Engineer: The target is the ribonuclease P protein component from Hyphomicrobiales: MAMVSEPQDFARKLRRQATKPEDILWELVRNRRINGLKFRRQAPLLAYTVDFLCFERKLAIEIDGNQHLADRDYDAARSVEIESHGFVLIRFRNEEVLNDRDAVVAKIRAAAEAI

The starting antibody Fv, with heavy (HC) and light (LC) chains each numbered sequentially, is: VH: EVQLVQSGAEVKKPGASVKVSCKASGYTFTMGYIYWVRQAPGQGLEWIGEIDPQEGDKNFNEKFKSRATLTVDTSTSTAYLELSSLRSEDTAVYYCAREIVETYWGQGTLVTVSS VL: DIQMTQSPSSLSASVGDRVTITCKASQNVRFNVAWFQQKPGKAPKGLIYSAKNLASGVPSRFSGSGSGTDFTLTISSLQPEDFATYYCQQTSDPVLTFGQGTKVEIK

Predicted structure:
């Protein structure tokens, strides 16, 4: 029997699931949902961890609101290094993931097909 | 070197269950999907299902969906196929395979179902 | 489910021959096709991934081509170790499927 816990817990769980951009993007890409491609979450890539990675197409995906780096030179150097190894790096803002999921999927699919 | 080492041959009676193990080494276990394939004597390859070791997602051939259970133990880098309600037509060699980009295969496990 | 249909079911060839095996998908699978080689009593071995890419350690006489629904595996000059059964596989949707296999036999 699935217990509905306290109303506050249920509302917080629903808000957490509905508003967390990383979980939303994962639902869009998981389980071969985009062109049969396999994505990994929080994947190691070089010296870094990227939010999502597809090895088959060398496609890395980042949600910019999840990077709490104060140093923009570090972010730029990281992007250059990743791209110099043949990866395509796609970035989304939190708002894009929350508000326009069809556009997010279309951009990921187009990047995967461009190769 | 990527290796998938499977458990030994099994002889089962109709109605029983069998659990085949597949121990992986030579790569990060959570980065590759594990899928299972069987091959009856003189026949082709039949895909049973797959599991994402990172997130637990599963996909099944409808033929096996009600009888097949796929699990992983990430602490031992081992995947398992359990097939229940065995019939004589389940007699086959059962293979595990790991897919990141290219596919690596286990050596196979012969399961014989006979009265 | 996406059906994969191989042609021919078997063929006889001599060492040095050029061998071509085709695979047709019932729907567009884009580039999501792999090819495998299997010798009697052995596990399958990956040859080609993503329709055209040679797997690690596979000789350059093997090549793959195609996209969409029509795919080809080619062996440019058949060697004695290439007599085997070959399978295509699609990975375009969550339910993966194999072709029925093509047995390549010595003439």
């Amino acid at each position: 029997m699935a217990m509905v816990s306290e109303p506050q817990d249920f509302a917080r769980k629903l808000r957490r699931q509905a508003t967390k951009p990383e979980d939303i993007l994962w639902e869009l890409v998981r389980n071969r949902r985009i062109n049969g491609l396999k994505f990994r979450r929080q994947a190691p890539l070089l010296a870094y961890t990227v939010d999502f990675l597809c090895f088959e197409r060398k496609l890395a995906i980042e949600i910019d609101g999840n990077q709490h780096l104060a140093d923009r030179d570090y972010d730029a150097a990281r992007s250059v290094e990743i791209e110099s190894h043949g990866f395509v790096l796609i970035r989304f803002r939190n708002e894009e993931v929350l508000n326009d999921r069809d556009a997010v999927v279309a951009k990921i699919r187009a990047a995967a097909e461009a190769i | 070197e990527v290796q998938l080492v499977q458990s030994g041959a099994e002889v089962k009676k109709p109605g029983a269950s069998v659990k085949v193990s597949c121990k992986a080494s030579g790569y990060t276990f959570t980065m590759g999907y594990i899928y299972w394939v069987r091959q009856a004597p003189g026949q082709g390859l039949e895909w049973i299902g797959e599991i994402d070791p990172q997130e637990g997602d599963k996909n099944f051939n409808e033929k096996f969906k009600s009888r097949a259970t796929l699990t992983v133990d990430t602490s031992t880098s081992t995947a398992y196929l359990e097939l229940s309600s065995l019939r004589s037509e389940d007699t086959a060699v059962y293979y595990c395979a790991r897919e990141i980009v290219e596919t690596y295969w286990g050596q196979g496990t012969l399961v014989t179902v006979s009265s | 489910d996406i059906q994969m249909t191989q042609s021919p079911s078997s063929l006889s060839a001599s060492v040095g021959d050029r061998v071509t095996i085709t695979c047709k998908a019932s729907q567009n699978v884009r580039f999501n096709v792999a090819w495998f080689q299997q010798k009697p009593g052995k596990a399958p071995k990956g040859l080609i991934y993503s329709a055209k890419n040679l797997a690690s350690g596979v000789p350059s006489r093997f090549s793959g081509s195609g996209s969409g629904t029509d795919f080809t595996l080619t062996i440019s000059s058949l060697q004695p170790e290439d007599f085997a059964t070959y399978y295509c596989q699609q990975t375009s949707d969550p339910v993966l499927t194999f072709g029925q296999g093509t047995k390549v036999e010595i003439k």

Analyst: Nothing here is measured in a lab; every structure and effect is a computed prediction.

Engineer: Does HC I100->L help or hurt?

Analyst: It's predicted to help, and becomes the parent sequence. This CDR-H3 residue still packs against target F55 but loses its backbone hydrogen bond to K38. HC Q54 and LC R30 gain hydrogen bonds to target R40 and N35, respectively. Leucine's shape may let the neighbouring loops settle better.

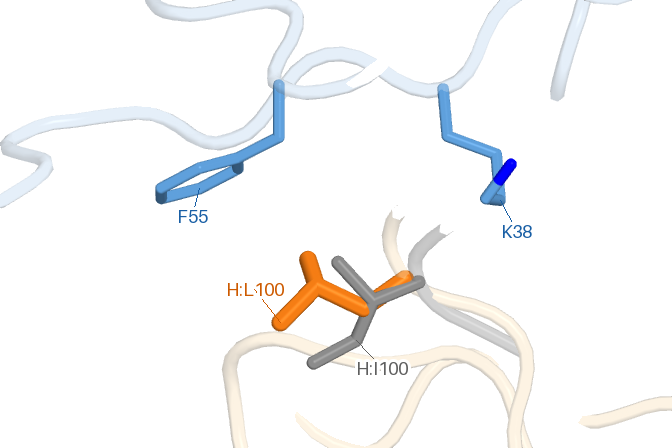
HC I100->L beside target K38 and F55, with the old side chain gray, the new one orange and target residues blue. Each close-up shows one of several predicted models, with close polar atoms joined by dashes; the text follows the consensus of the predictions, so the two can differ.

Engineer: How does HC D52->I alter recognition of the target?

Analyst: Predicted recognition worsens sharply. The CDR-H2 aspartate forms a salt bridge with target R40, which isoleucine cannot do. The mutant has no reliable placement, suggesting that this charge pair anchors the interface.

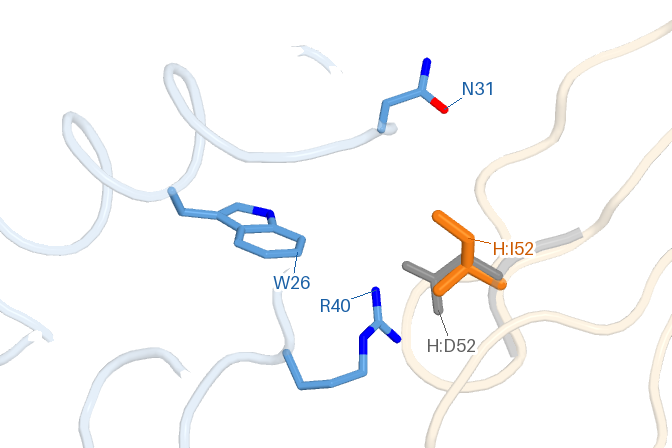
HC D52->I, overlaid on the parent's pose, near target W26, N31 and R40.

Engineer: I'm worried HC Y33->R might wreck binding. Should I be?

Analyst: Yes, binding is predicted to worsen. The CDR-H1 tyrosine lies against target R32, K38 and R40. Arginine puts a positive charge close to R32 and R40, probably repelling them, and LC S92 loses its backbone bond to target G36.

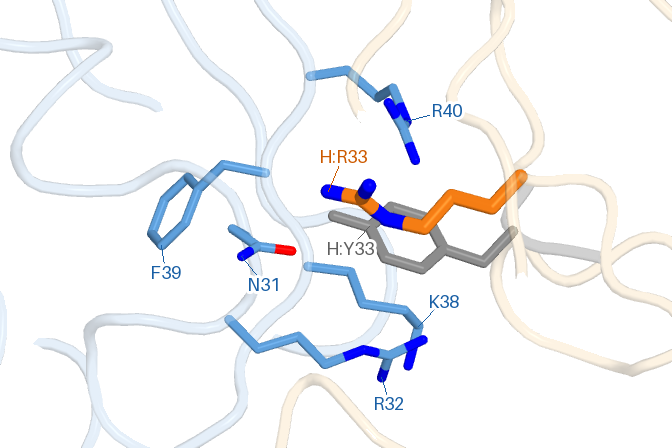
HC Y33->R among target R32, K38 and R40.

Engineer: What's the net effect of LC S92->H?

Analyst: Essentially none is predicted, so the parent sequence stays. This CDR-L3 position trades a backbone hydrogen bond with target G36 for packing against N35, and the two may cancel.

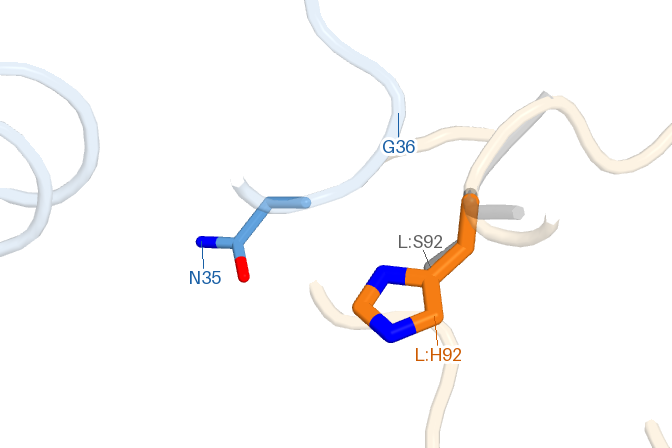
LC S92->H beside target N35 and G36.

Engineer: Does HC Y33->W give the target a stronger partner?

Analyst: No, a roughly equivalent one in the prediction, and it isn't kept. Tryptophan retains target K38 and reaches N31, but gives up packing on R32 and R40. A bigger ring seems tolerated without adding anything.

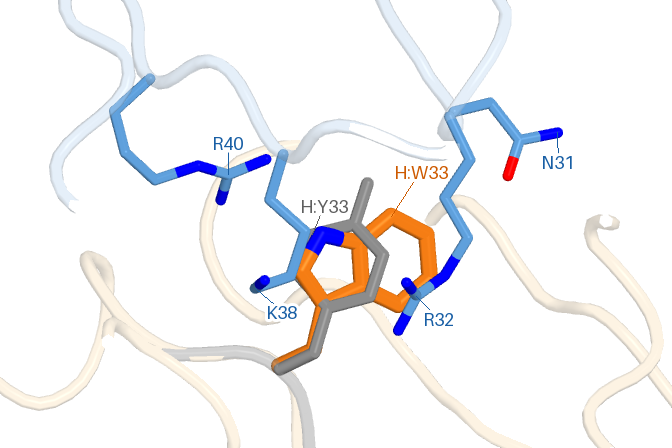
HC Y33->W among target N31, R32, K38 and R40.

Engineer: Would I regret ordering LC S92->Y?

Analyst: No, predicted binding improves, making this the parent sequence. Like histidine, tyrosine packs against target N35, but it also preserves the backbone bond to G36, which may be the difference. LC P94 gains contact with target R32, though LC R30 lets go of N35.

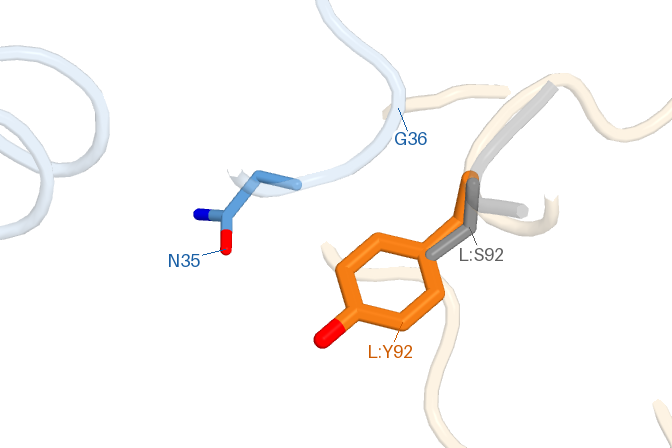
LC S92->Y beside target N35 and G36.

Engineer: Does HC M31->I help or hurt?

Analyst: It's predicted to hurt badly. The CDR-H1 methionine rests against target R40 and F55, whereas isoleucine only grazes R40. The shorter, branched side chain apparently cannot reach both.

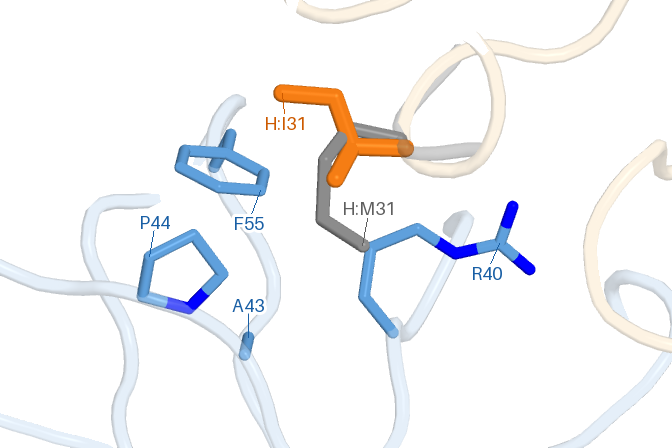
HC M31->I near target R40 and F55.

Engineer: How do HC Y33->Q and HC L100->W together alter recognition?

Analyst: Recognition is predicted to be far worse. Glutamine keeps only target K38 of the ring's partners, while tryptophan adds R40 to the F55 contact. The binder shifts, and HC T30 and M31 lose their hold on target R40. Either mutation could be responsible.

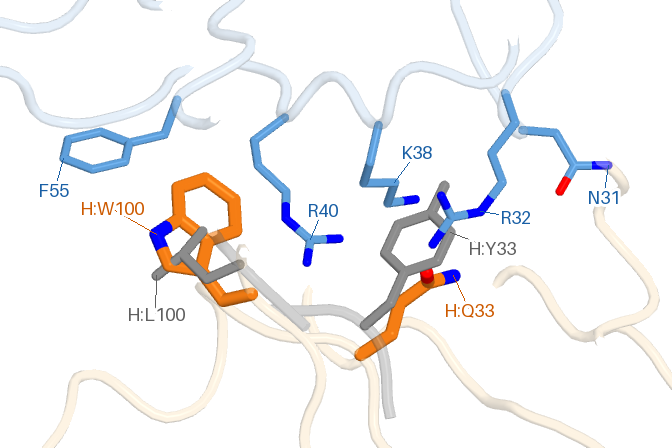
HC Y33->Q and HC L100->W near target R32, K38, R40 and F55.

Engineer: Should I worry about HC V101->P with LC P94->G?

Analyst: Yes, predicted binding drops steeply, with no trustworthy pose. In the parent sequence, the valine packs against target F55 and the proline against target R32. Adding proline constrains CDR-H3 and glycine loosens CDR-L3, so either loop could be reshaped.

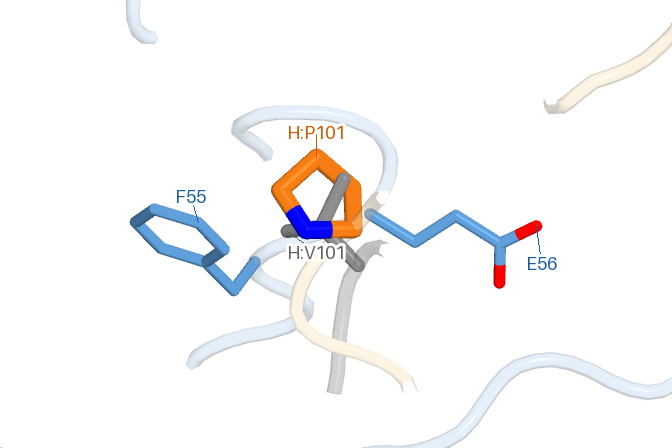
HC V101->P beside target F55 and E56.

Engineer: What's the net effect of HC L100->Y?

Analyst: A large predicted loss. Tyrosine keeps target F55 and adds R40, while LC P94 loses target R32. The contacts don't readily explain so big a drop. The ring may be too bulky here, which would also fit the tryptophan double mutant.

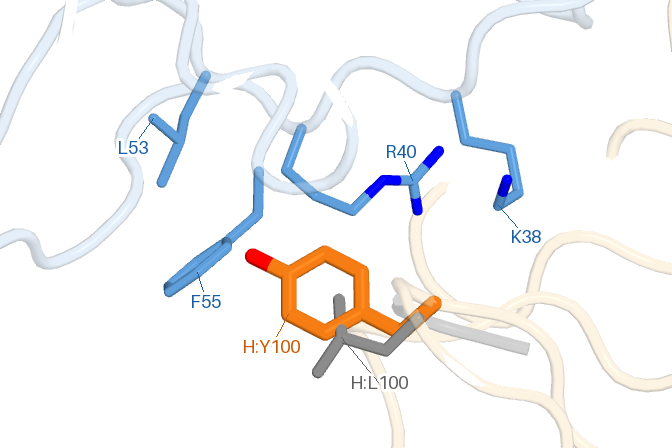
HC L100->Y near target K38, R40 and F55.

Engineer: Does HC Y33->F with LC N32->Q make a stronger partner?

Analyst: Yes, it's predicted stronger, and both join the parent sequence. Phenylalanine keeps the packing on target R32, K38 and R40, so the hydroxyl looks dispensable. In CDR-L1, glutamine swaps a hydrogen bond to the target N35 backbone for glancing contacts with N35, G36, L37 and E56. HC E55 gains a hydrogen bond to target W26 and a salt bridge to R41. Neither mutation can be credited alone.

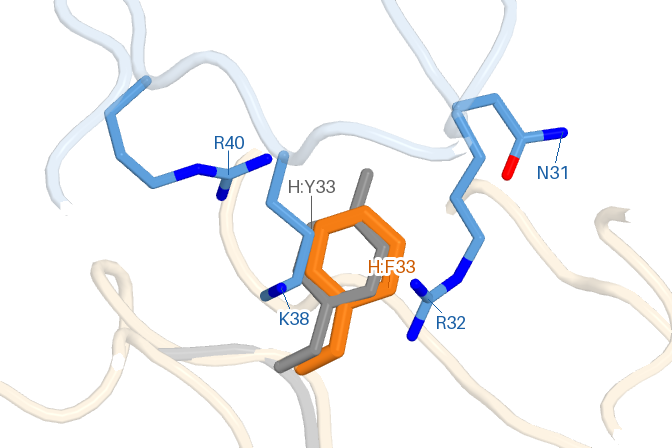
HC Y33->F among target R32, K38 and R40.

Engineer: Would I regret ordering HC E99->Y with LC Y92->P?

Analyst: Probably; predicted binding gets worse. The new CDR-H3 tyrosine still packs against target K38 but forfeits glutamate's salt bridges to R32 and K38. Proline rests against target G36, losing the backbone bond there and the packing on N35. Both changes could plausibly contribute.

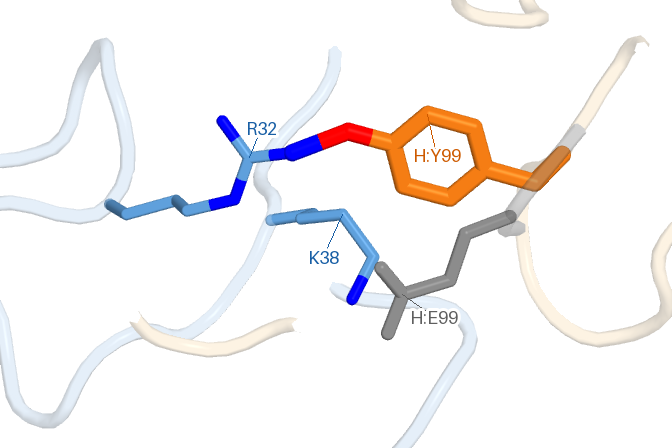
HC E99->Y beside target R32 and K38.

Engineer: Does LC T91->N help or hurt?

Analyst: Neither, by the prediction, so threonine stays. Both residues only brush target R32, N35 and G36, with asparagine also skimming K38. LC S50 gains a hydrogen bond to target E56, to no evident benefit.

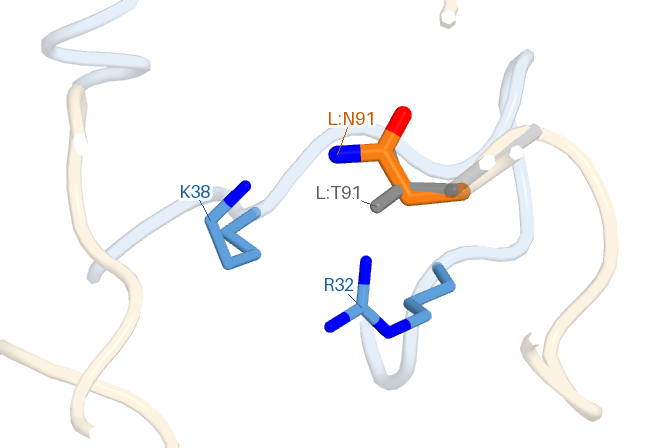
LC T91->N near target R32 and K38.

Engineer: How does HC E55->W alter recognition?

Analyst: Predicted recognition worsens. The CDR-H2 glutamate bonds to target W26 and pairs with R41. Tryptophan instead packs against R41 and Q42 and bonds to the R41 backbone. New salt bridges form elsewhere, but HC F33 and E50 lose packing on target R32, and the exchange seems unfavorable.

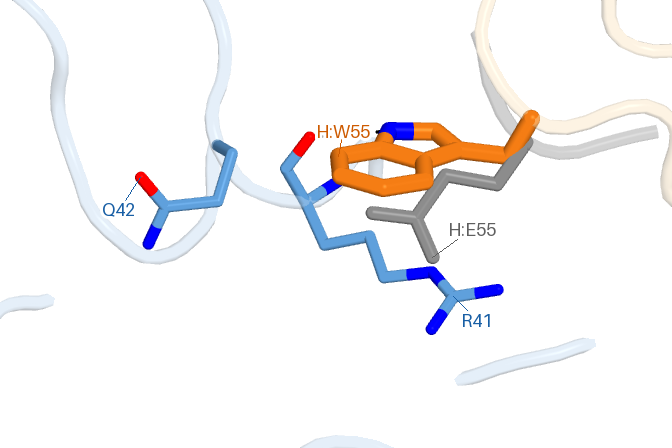
HC E55->W near target R41 and Q42, with the parent overlaid on the new pose.

Engineer: I'm worried about HC E50->H. Should I be?

Analyst: Yes, predicted binding is far worse, and no dependable pose emerges. This CDR-H2 glutamate packs against target R32 and forms a salt bridge with it. Histidine is mostly neutral, so it likely leaves that arginine short of a counter-charge.

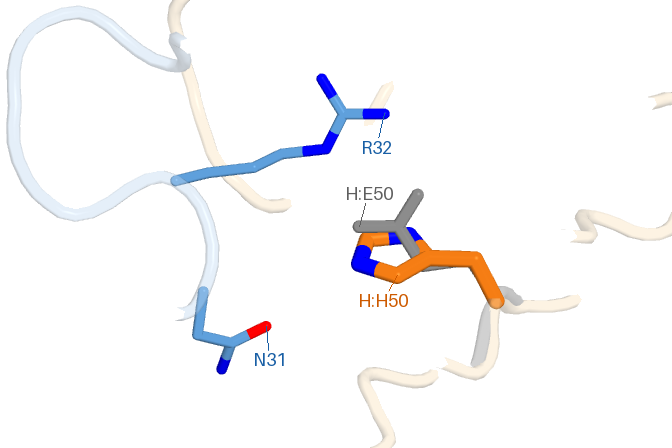
HC E50->H, overlaid on the parent's pose, near target N31 and R32.

Engineer: What's the net effect of LC Q32->V?

Analyst: A predicted loss. Glutamine lightly touches target N35, G36, L37 and E56, while valine grazes only N35. HC E55 loses its bonds to target W26 and R41, and HC E99 ends up near the like-charged target E56. The longer polar side chain may help orient the whole binder.

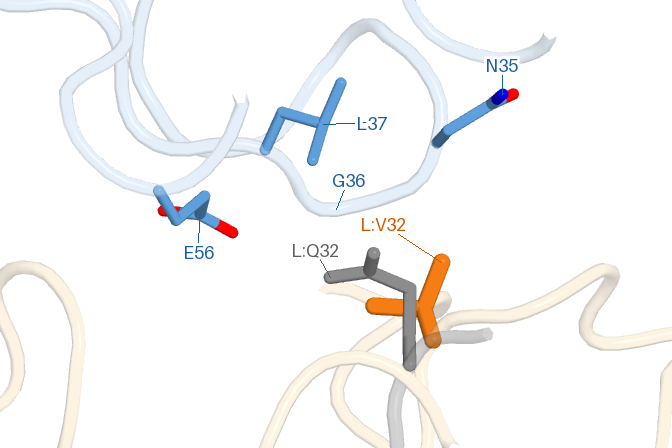
LC Q32->V near target N35, G36, L37 and E56.

Engineer: Which design comes out best overall?

Analyst: The one carrying HC Y33->F, HC I100->L, LC N32->Q and LC S92->Y. It has a confidently modelled interface and is predicted to bind far better than the start.

Its sequence is: VH: EVQLVQSGAEVKKPGASVKVSCKASGYTFTMGFIYWVRQAPGQGLEWIGEIDPQEGDKNFNEKFKSRATLTVDTSTSTAYLELSSLRSEDTAVYYCARELVETYWGQGTLVTVSS VL: DIQMTQSPSSLSASVGDRVTITCKASQNVRFQVAWFQQKPGKAPKGLIYSAKNLASGVPSRFSGSGSGTDFTLTISSLQPEDFATYYCQQTYDPVLTFGQGTKVEIK

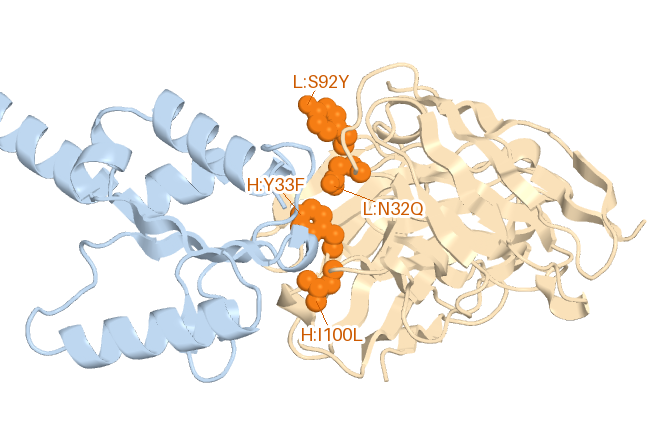
The final complex, with the target pale blue, the binder pale orange and the mutated side chains as orange spheres.

Engineer: What does this target want from a binder?

Analyst: The predictions favor acidic side chains facing its basic loops: HC E50 for target R32, HC D52 for R40, HC E55 for R41, and probably HC E99 for R32 and K38. Amid those charges, HC 33 suits an uncharged aromatic ring, with phenylalanine in the best design.

Around target F55, they favor the reach of methionine at HC 31 and leucine at HC 100. Along the target's N35 and G36 loop, they favor tyrosine at LC 92 with its backbone bond intact, and glutamine over valine at LC 32.

The changes predicted to be costly are removing those acids, adding positive charge at HC 33, shortening HC 31 and placing a large ring at HC 100. Proline and glycine swaps in the third CDR loops also look risky, though they appear only in double mutants.